Scientist: The target is a post-transcriptional regulator from Bacillaceae, possibly a single domain of it: MDKASLLKEKLEEVLQSKVDEFHLLGYAGVTKDEIWDCVTSHYKGEWPPLYRLVNDIYTLKATDLMNWLTMGAYRGSIDFGKNSLL

The starting minibinder is: PSLDEIFRVIRETYEEGFGTPDEAFLEASLRLVRRLGVPPLHALRFAAVFFSSIGDSGEARPSEAAYEGAEEKMVEPYRAYLRDAARAAAANN

Computed backbone of the complex, before any changes:
């Protein structure tokens, strides 16, 4: 298991808590994978300290996530295998 | 527990210089759970906000203004904590 997958697994409950928060705000389609991908995309392959990663997950705003997802869809996502519509 | 109590536990742990910053972060989180009964996920959130705020200042010995800034950033997490505590009491969560 690589470092990214290990950290994601260790932070499963933190990610779920954030999903629950977004669902309460009316963003029922948000997933843990989307939150994880959005947050970690900003690191450019350099992992921050754990306290920073946890804080970045908790402080992620729904509007920032939606903008990130919209920009990904707008640019046509490079990985068609991960971004099947329907 | 009050926001001041939570902040003091985390600040004390930070000032001890316990291990690496991540080790101190985890220790602070554990102390919030053990000493104050803060639920683990909220404890992590409080400590993460504090350690991220202090690290952003870049100071080896933070000023009182830096500590006040860190505590101010904990207000929103504290409100979330109070809301969850009220729901947990009602739902026996």
């Amino acid at each position: 298991m690589d470092k990214a997958s290990l950290l994601k697994e260790k932070l499963e409950e933190v990610l779920q808590s954030k999903v629950d928060e977004f669902h309460l705000l009316g963003y029922a389609g948000v997933t843990k994978d989307e939150i994880w991908d959005c947050v970690t995309s900003h690191y450019k392959g350099e992992w921050p300290p754990l306290y920073r990663l946890v804080n970045d997950i908790y402080t992620l705003k729904a509007t920032d996530l939606m903008n990130w997802l919209t920009m990904g869809a707008y640019r046509g996502s490079i990985d068609f295998g991960k971004n099947s519509l329907l | 527990p009050s926001l001041d109590e939570i902040f003091r536990v985390i600040r004390e742990t930070y000032e001890e210089g316990f291990g690496t910053p991540d080790e101190a972060f985890l220790e602070a989180s554990l102390r919030l759970v053990r000493r104050l009964g803060v639920p683990p996920l909220h404890a992590l959130r409080f400590a993460a906000v504090f350690f991220s705020s202090i690290g952003d200042s870049g100071e080896a010995r933070p000023s009182e203004a830096a500590y006040e800034g860190a505590e101010e950033k904990m207000v929103e997490p504290y409100r979330a904590y109070l809301r969850d505590a009220a729901r947990a009491a009602a739902a026996n969560n």

Colleague: Every structure and outcome here is a computed prediction, not a laboratory measurement.

Scientist: Does the binder swap D22L leave predicted affinity intact?

Colleague: No, it drops sharply. The binder's Asp22, in its second helix, rests against the target's Pro49 and Leu50 and hydrogen-bonds to the backbone of Leu50 and Tyr51. Those residues begin a helix, whose exposed amides suit a carboxylate. Leucine cannot accept such bonds, which may explain why no reliable pose emerges.

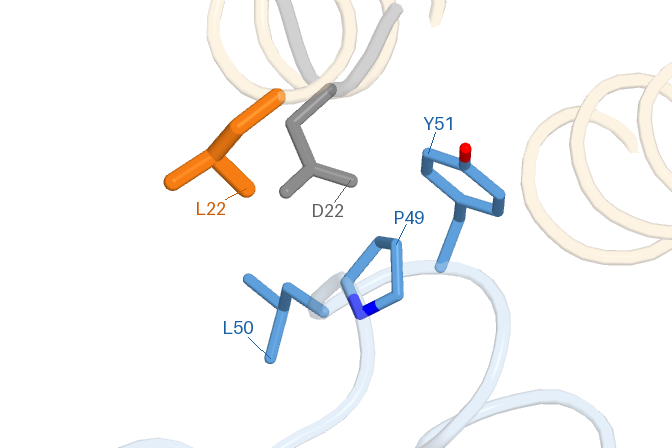
D22L beside the target's Pro49, Leu50 and Tyr51, with the old side chain gray, the new one orange and target residues blue. The close-ups each come from a single predicted structure, whose polar contacts are dashed; the text counts only contacts that most of the models share.

Scientist: Is P21V/L44F expected to bind more tightly than the parent sequence?

Colleague: No, less tightly. The binder's Pro21 only grazes target Tyr51, as its Leu44 does target Val14 and Val54. The new Val21 settles against Tyr51 and Phe44 against Val14, so the contacts don't explain the decline.

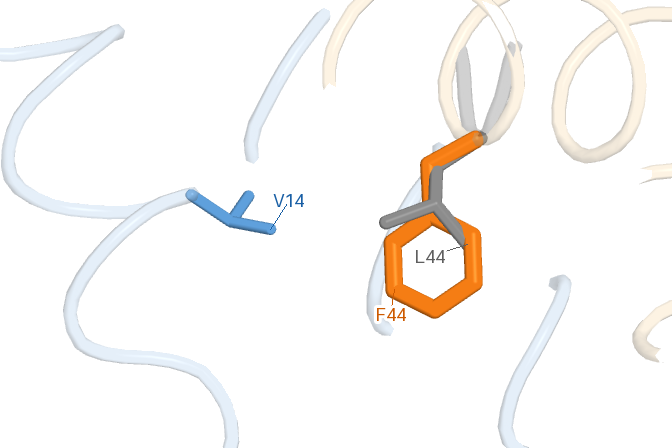
L44F with the target's Val14.

Scientist: Is A48V/D56K predicted to be harmful or helpful?

Colleague: Very harmful, apparently, and the pose becomes uncertain. In the binder's third helix, Ala48 nestles against target Val54 and Asn55, while Asp56 forms a salt bridge with target Arg52. Valine may crowd the first site, and lysine may repel the arginine.

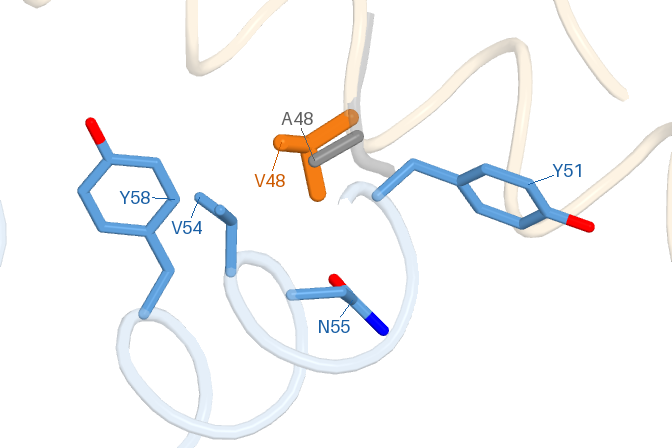
A48V among the target's Tyr51, Val54, Asn55 and Tyr58.

Scientist: How would you classify the modelled effect of S2T/S52T: enhancing, neutral or detrimental?

Colleague: Enhancing, so this becomes the parent sequence. Binder position 2 has no lasting target contact either way. Thr52 keeps the serine's contact with target Asn55 but loses its hydrogen bond to the backbone of target Tyr51. That leaves the gain unexplained, and neither swap can take sole credit.

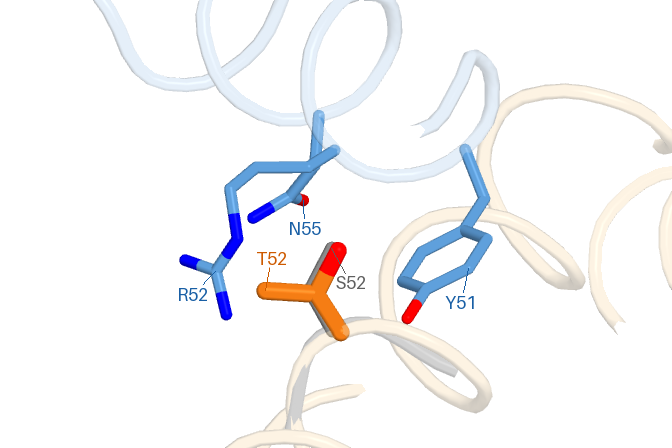
S52T near the target's Tyr51, Arg52 and Asn55.

Scientist: Does predicted affinity hold up under F25P/L26F/R45M/A48Q?

Colleague: No, it falls steeply, with no dependable pose. In the parent sequence, Phe25 covers the target's Leu50, Tyr51 and Val54, Leu26 adjoins that Leu50, and Arg45 lies along target Tyr58. Proline removes an aromatic ring and may distort the helix, while glutamine could crowd Ala48's spot.

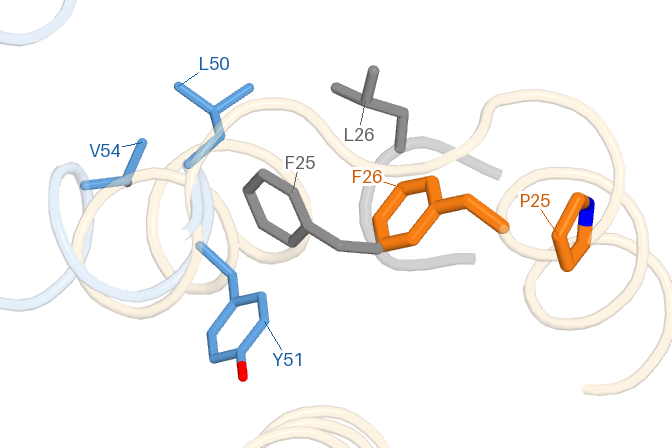
F25P/L26F laid onto the earlier design's pose, with the target's Leu50, Tyr51 and Val54.

Scientist: Would D22N/L41I/L44A/D56Y bind more tightly than the parent sequence?

Colleague: No, far less tightly in the prediction, which cannot place the binder convincingly. Both interface aspartates lose their charge, and Leu44 shrinks. Isoleucine also reshapes binder Leu41, which touches target Glu13 and Val14 and hydrogen-bonds through its backbone to target Tyr58. Any of these could contribute.

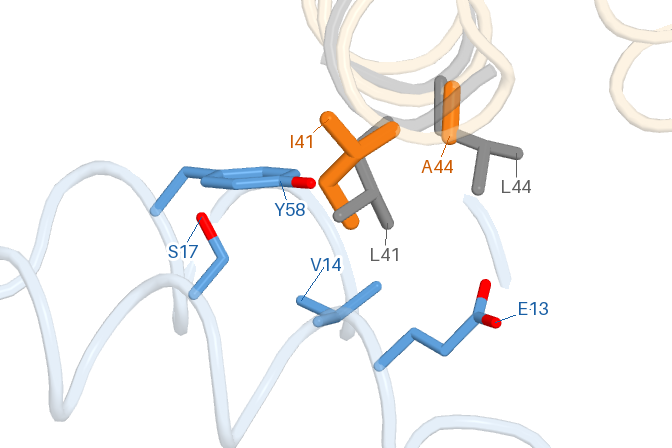
L41I/L44A near the target's Glu13, Val14, Ser17 and Tyr58.

Scientist: Does D56F look harmful or helpful?

Colleague: Harmful, by the prediction. Binder Phe56 leans on target Tyr51, and binder Thr52 gains a hydrogen bond to that residue's backbone, but the salt bridge to target Arg52 disappears. With this swap isolated, the charge pair seems worth more than an aromatic contact.

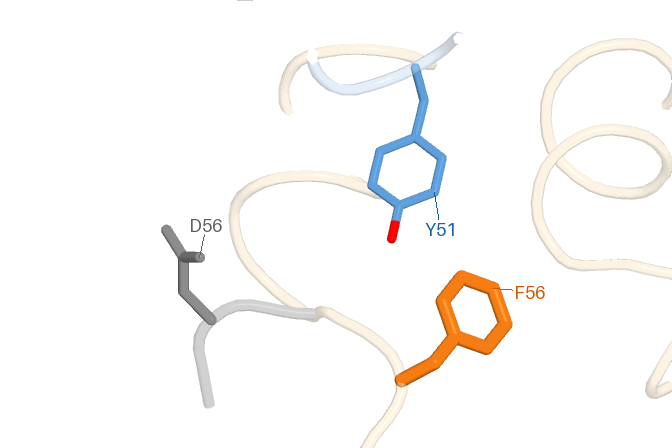
D56F with the target's Tyr51, the old binder laid onto the new pose.

Scientist: Is L41M/A48L computed to be enhancing, neutral or detrimental?

Colleague: Strongly detrimental, leaving no trustworthy pose. Methionine puts a more flexible chain against target Glu13 and Val14, and leucine adds bulk against target Val54 and Asn55. Crowding at binder position 48 is again plausible, though that position never changes alone.

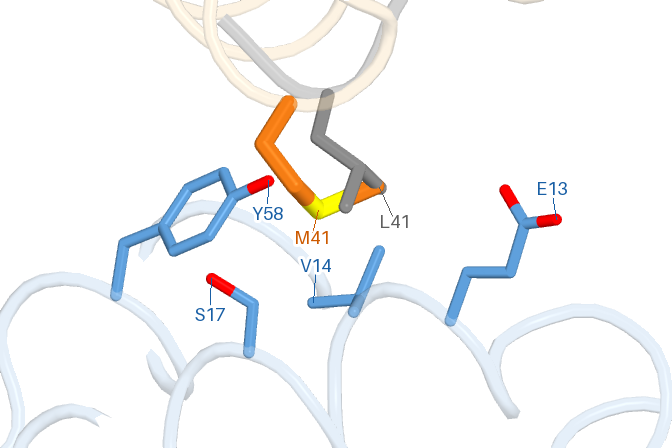
L41M near the target's Glu13, Val14, Ser17 and Tyr58.

Scientist: Does D22E/L26A/F51W/D56N preserve the expected affinity?

Colleague: No, it drops a long way. Binder Glu22 still bonds to the backbone of target Leu50 but misses Tyr51, perhaps because it is too long. Ala26 falls short of Leu50, Trp51 meets target Tyr51 as Phe51 does, and Asn56 reduces the Arg52 salt bridge to a hydrogen bond. Elsewhere, binder Phe25 and Leu41 lose target Val54 and Val14, respectively, and new contacts at binder positions 44, 48 and 52 evidently don't compensate.

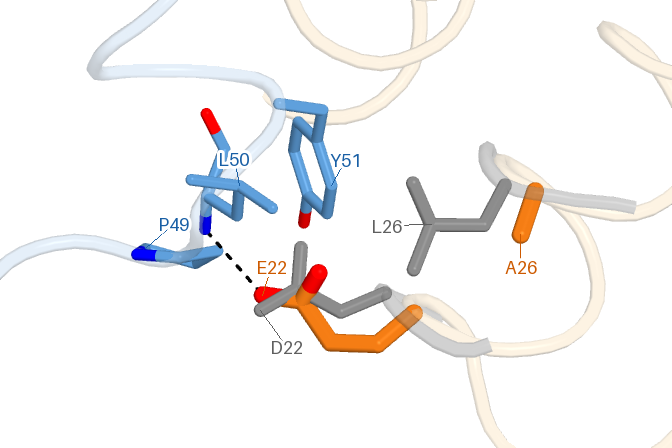
D22E/L26A beside the target's Pro49, Leu50 and Tyr51.

Scientist: Is L44N/R45G/F51A/D56E a tighter predicted binder than the parent sequence?

Colleague: No, a much weaker one. Binder Gly45 hardly reaches target Tyr58, and Glu56 only brushes target Arg52, suggesting that charge alone is not enough. Asn44 stays marginal and Ala51 still touches target Tyr51, but binder Leu41 loses its hold on target Glu13, Val14 and Tyr58.

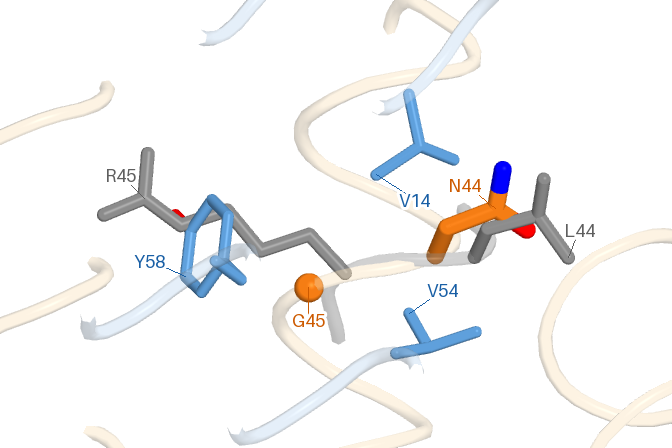
L44N/R45G with the target's Val14, Val54 and Tyr58.

Scientist: Should F25M/L26M/T52S/D56N harm or help?

Colleague: It is predicted to do considerable harm. Binder Met25 keeps target Leu50 and Tyr51 but loses Val54, Met26 just skims Leu50, and Asn56 only hydrogen-bonds to target Arg52. Ser52 recovers its bond to the target backbone, and binder Pro21 and Leu44 gain contacts while Leu41 loses target Val14. Thinner hydrophobic cover and the missing charge probably outweigh the gains.

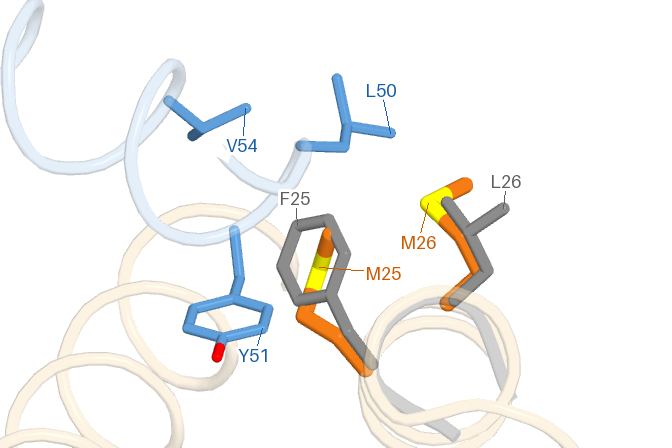
F25M/L26M beside the target's Leu50, Tyr51 and Val54.

Scientist: Where does the prediction put F25W/L44F/R45E/V49A: enhancing, neutral or detrimental?

Colleague: Heavily detrimental, and the binder docks differently. Trp25 keeps Phe25's partners, while Phe44 now spreads over target Tyr51, Val54, Asn55 and Tyr58. Glu45 leaves Tyr58, and Ala49 loses valine's faint touch on Asn55. The larger rings may force the shift.

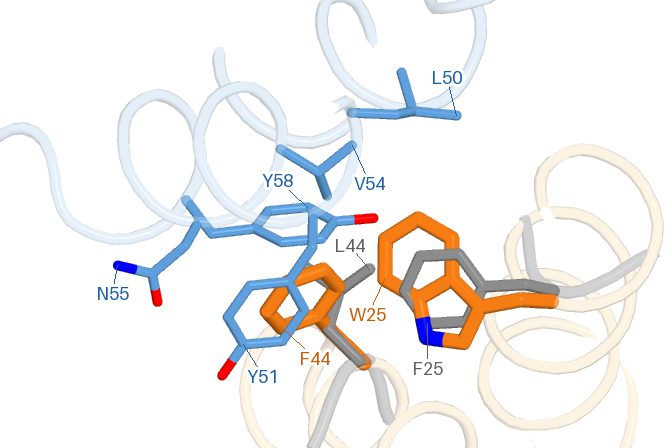
F25W/L44F with the target's Leu50, Tyr51, Val54, Asn55 and Tyr58, the old binder laid onto the new pose.

Scientist: Does L41F/T52V leave modelled affinity intact?

Colleague: No, it drops. Binder Phe41 keeps the backbone bond to target Tyr58 but trades Glu13 and Val14 for Ser17, perhaps a poorer match for a nonpolar ring. Val52 lacks threonine's hydroxyl and touches target Tyr51 and Arg52 as well as Asn55, yet the pair still loses ground.

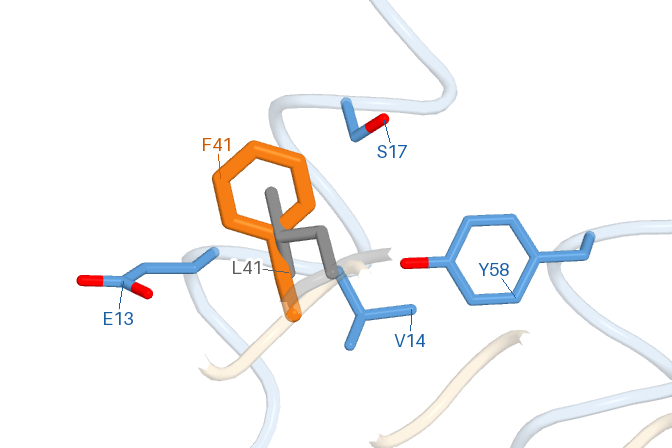
L41F among the target's Glu13, Val14, Ser17 and Tyr58.

Scientist: Does A48L/V49R/T52W/D56Q bind more tightly than the parent sequence?

Colleague: No, predicted binding is far weaker, and no credible pose appears. Larger side chains replace the binder's Ala48, Val49 and Thr52 around target Asn55, probably overfilling that space. Glutamine also removes the charge facing target Arg52.

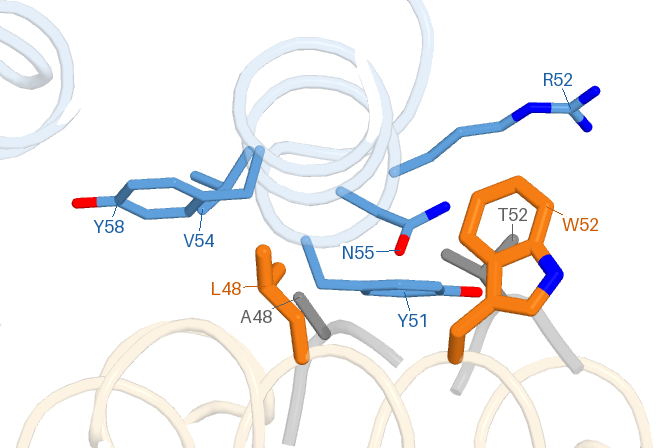
A48L/T52W with the target's Tyr51, Arg52, Val54, Asn55 and Tyr58.

Scientist: Is P40R expected to be harmful or helpful?

Colleague: Helpful, apparently, and it joins the parent sequence. Pro40, in the binder's third helix, makes no persistent target contact, whereas arginine reaches target Glu13 and forms a salt bridge. The gain belongs to this swap, most likely through that new charge pair.

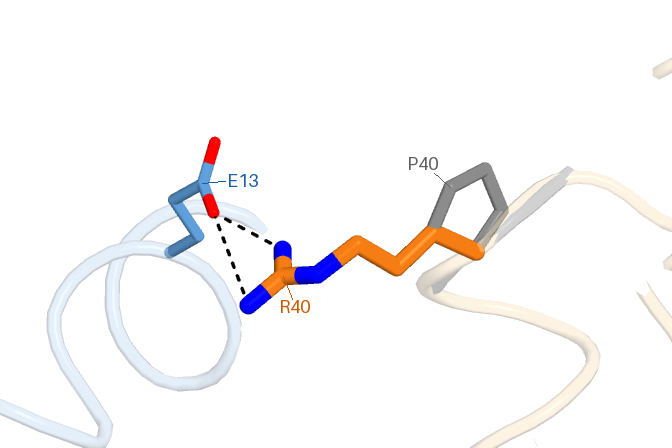
P40R with the target's Glu13.

Scientist: How does V49A/G55A/A66V/A80V classify for predicted affinity?

Colleague: As enhancing, and the whole set carries forward. Binder Ala55 meets target Tyr51, which glycine does not, and may also steady its helix. Position 49 still grazes target Asn55, while 66 and 80, in the fourth helix, make no lasting target contact. Binder Arg45 gains a salt bridge to target Glu21 as Leu41 loses its backbone bond to Tyr58. The credit cannot be divided among these swaps.

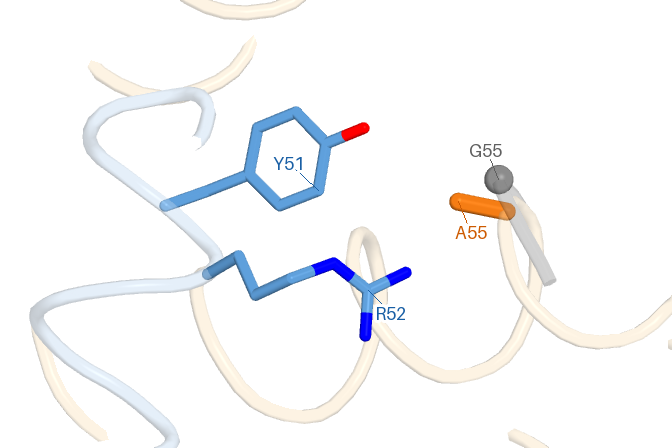
G55A near the target's Tyr51 and Arg52.

Scientist: Does F25Y/L26I leave computed affinity intact?

Colleague: Yes, it is about the same, so the parent sequence stays. Binder Tyr25 keeps target Leu50 and Tyr51 but loses Val54, and Ile26 touches Leu50 only lightly. Keeping a similar ring and a branched nonpolar neighbor seems to be tolerated.

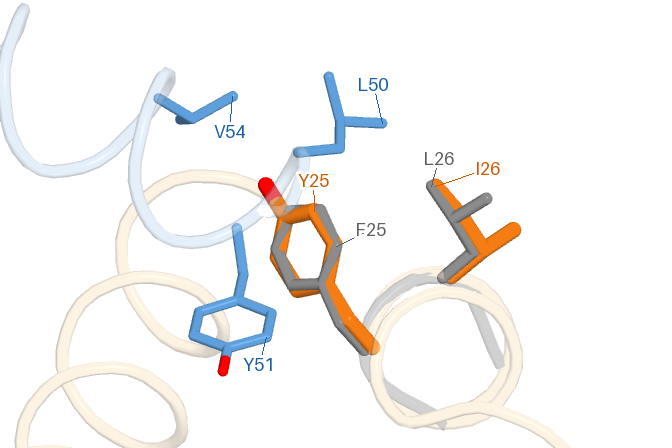
F25Y/L26I beside the target's Leu50, Tyr51 and Val54.

Scientist: Is R45K predicted to bind more tightly than the parent sequence?

Colleague: No, less tightly. Binder Lys45 still lies along target Tyr58 but loses the salt bridge to Glu21, and the return of Leu41's backbone bond to Tyr58 doesn't make up for it. Arginine's longer reach and broad charged tip probably let it serve both partners.

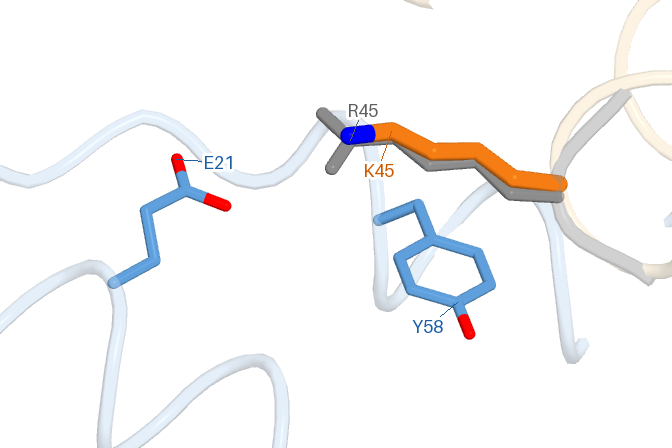
R45K with the target's Glu21 and Tyr58.

Scientist: Which design comes out best overall?

Colleague: The one carrying S2T/P40R/V49A/S52T/G55A/A66V/A80V, with a confidently modelled interface and far better predicted binding than the start: PTLDEIFRVIRETYEEGFGTPDEAFLEASLRLVRRLGVPRLHALRFAAAFFTSIADSGEARPSEAVYEGAEEKMVEPYRVYLRDAARAAAANN

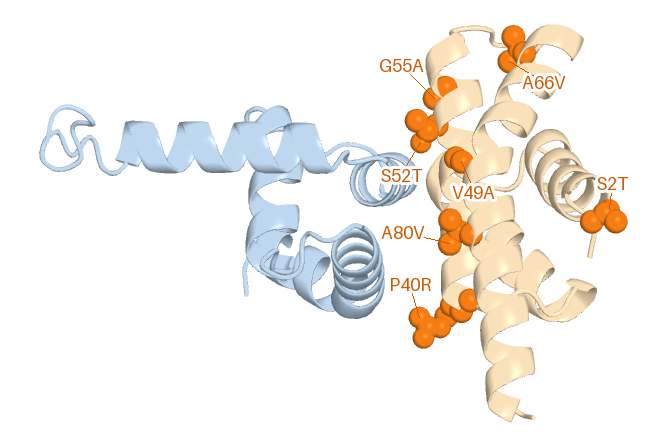
The whole final complex, with the target pale blue, the binder pale orange and side chains that differ from the start as orange spheres.

Scientist: What does this target want from a binder?

Colleague: The predictions favor nonpolar cover for the target's Leu50, Tyr51 and Val54, supplied by binder Phe25, Leu26 and Phe51, with Tyr25 and Ile26 tolerated together. They favor Leu41 against target Glu13 and Val14, and compact residues at binder positions 48, 52 and 55, here alanine, threonine and alanine.

Around that core, single swaps support Asp22 capping the target helix at Leu50 and Tyr51, Asp56 facing target Arg52, Arg40 facing target Glu13, and Arg45 spanning target Glu21 and Tyr58. The predictions argue against replacing either aspartate or substituting lysine for Arg45. Proline at binder position 25 and added bulk at 44 or 48 also look best avoided, though that evidence comes only from combined swaps.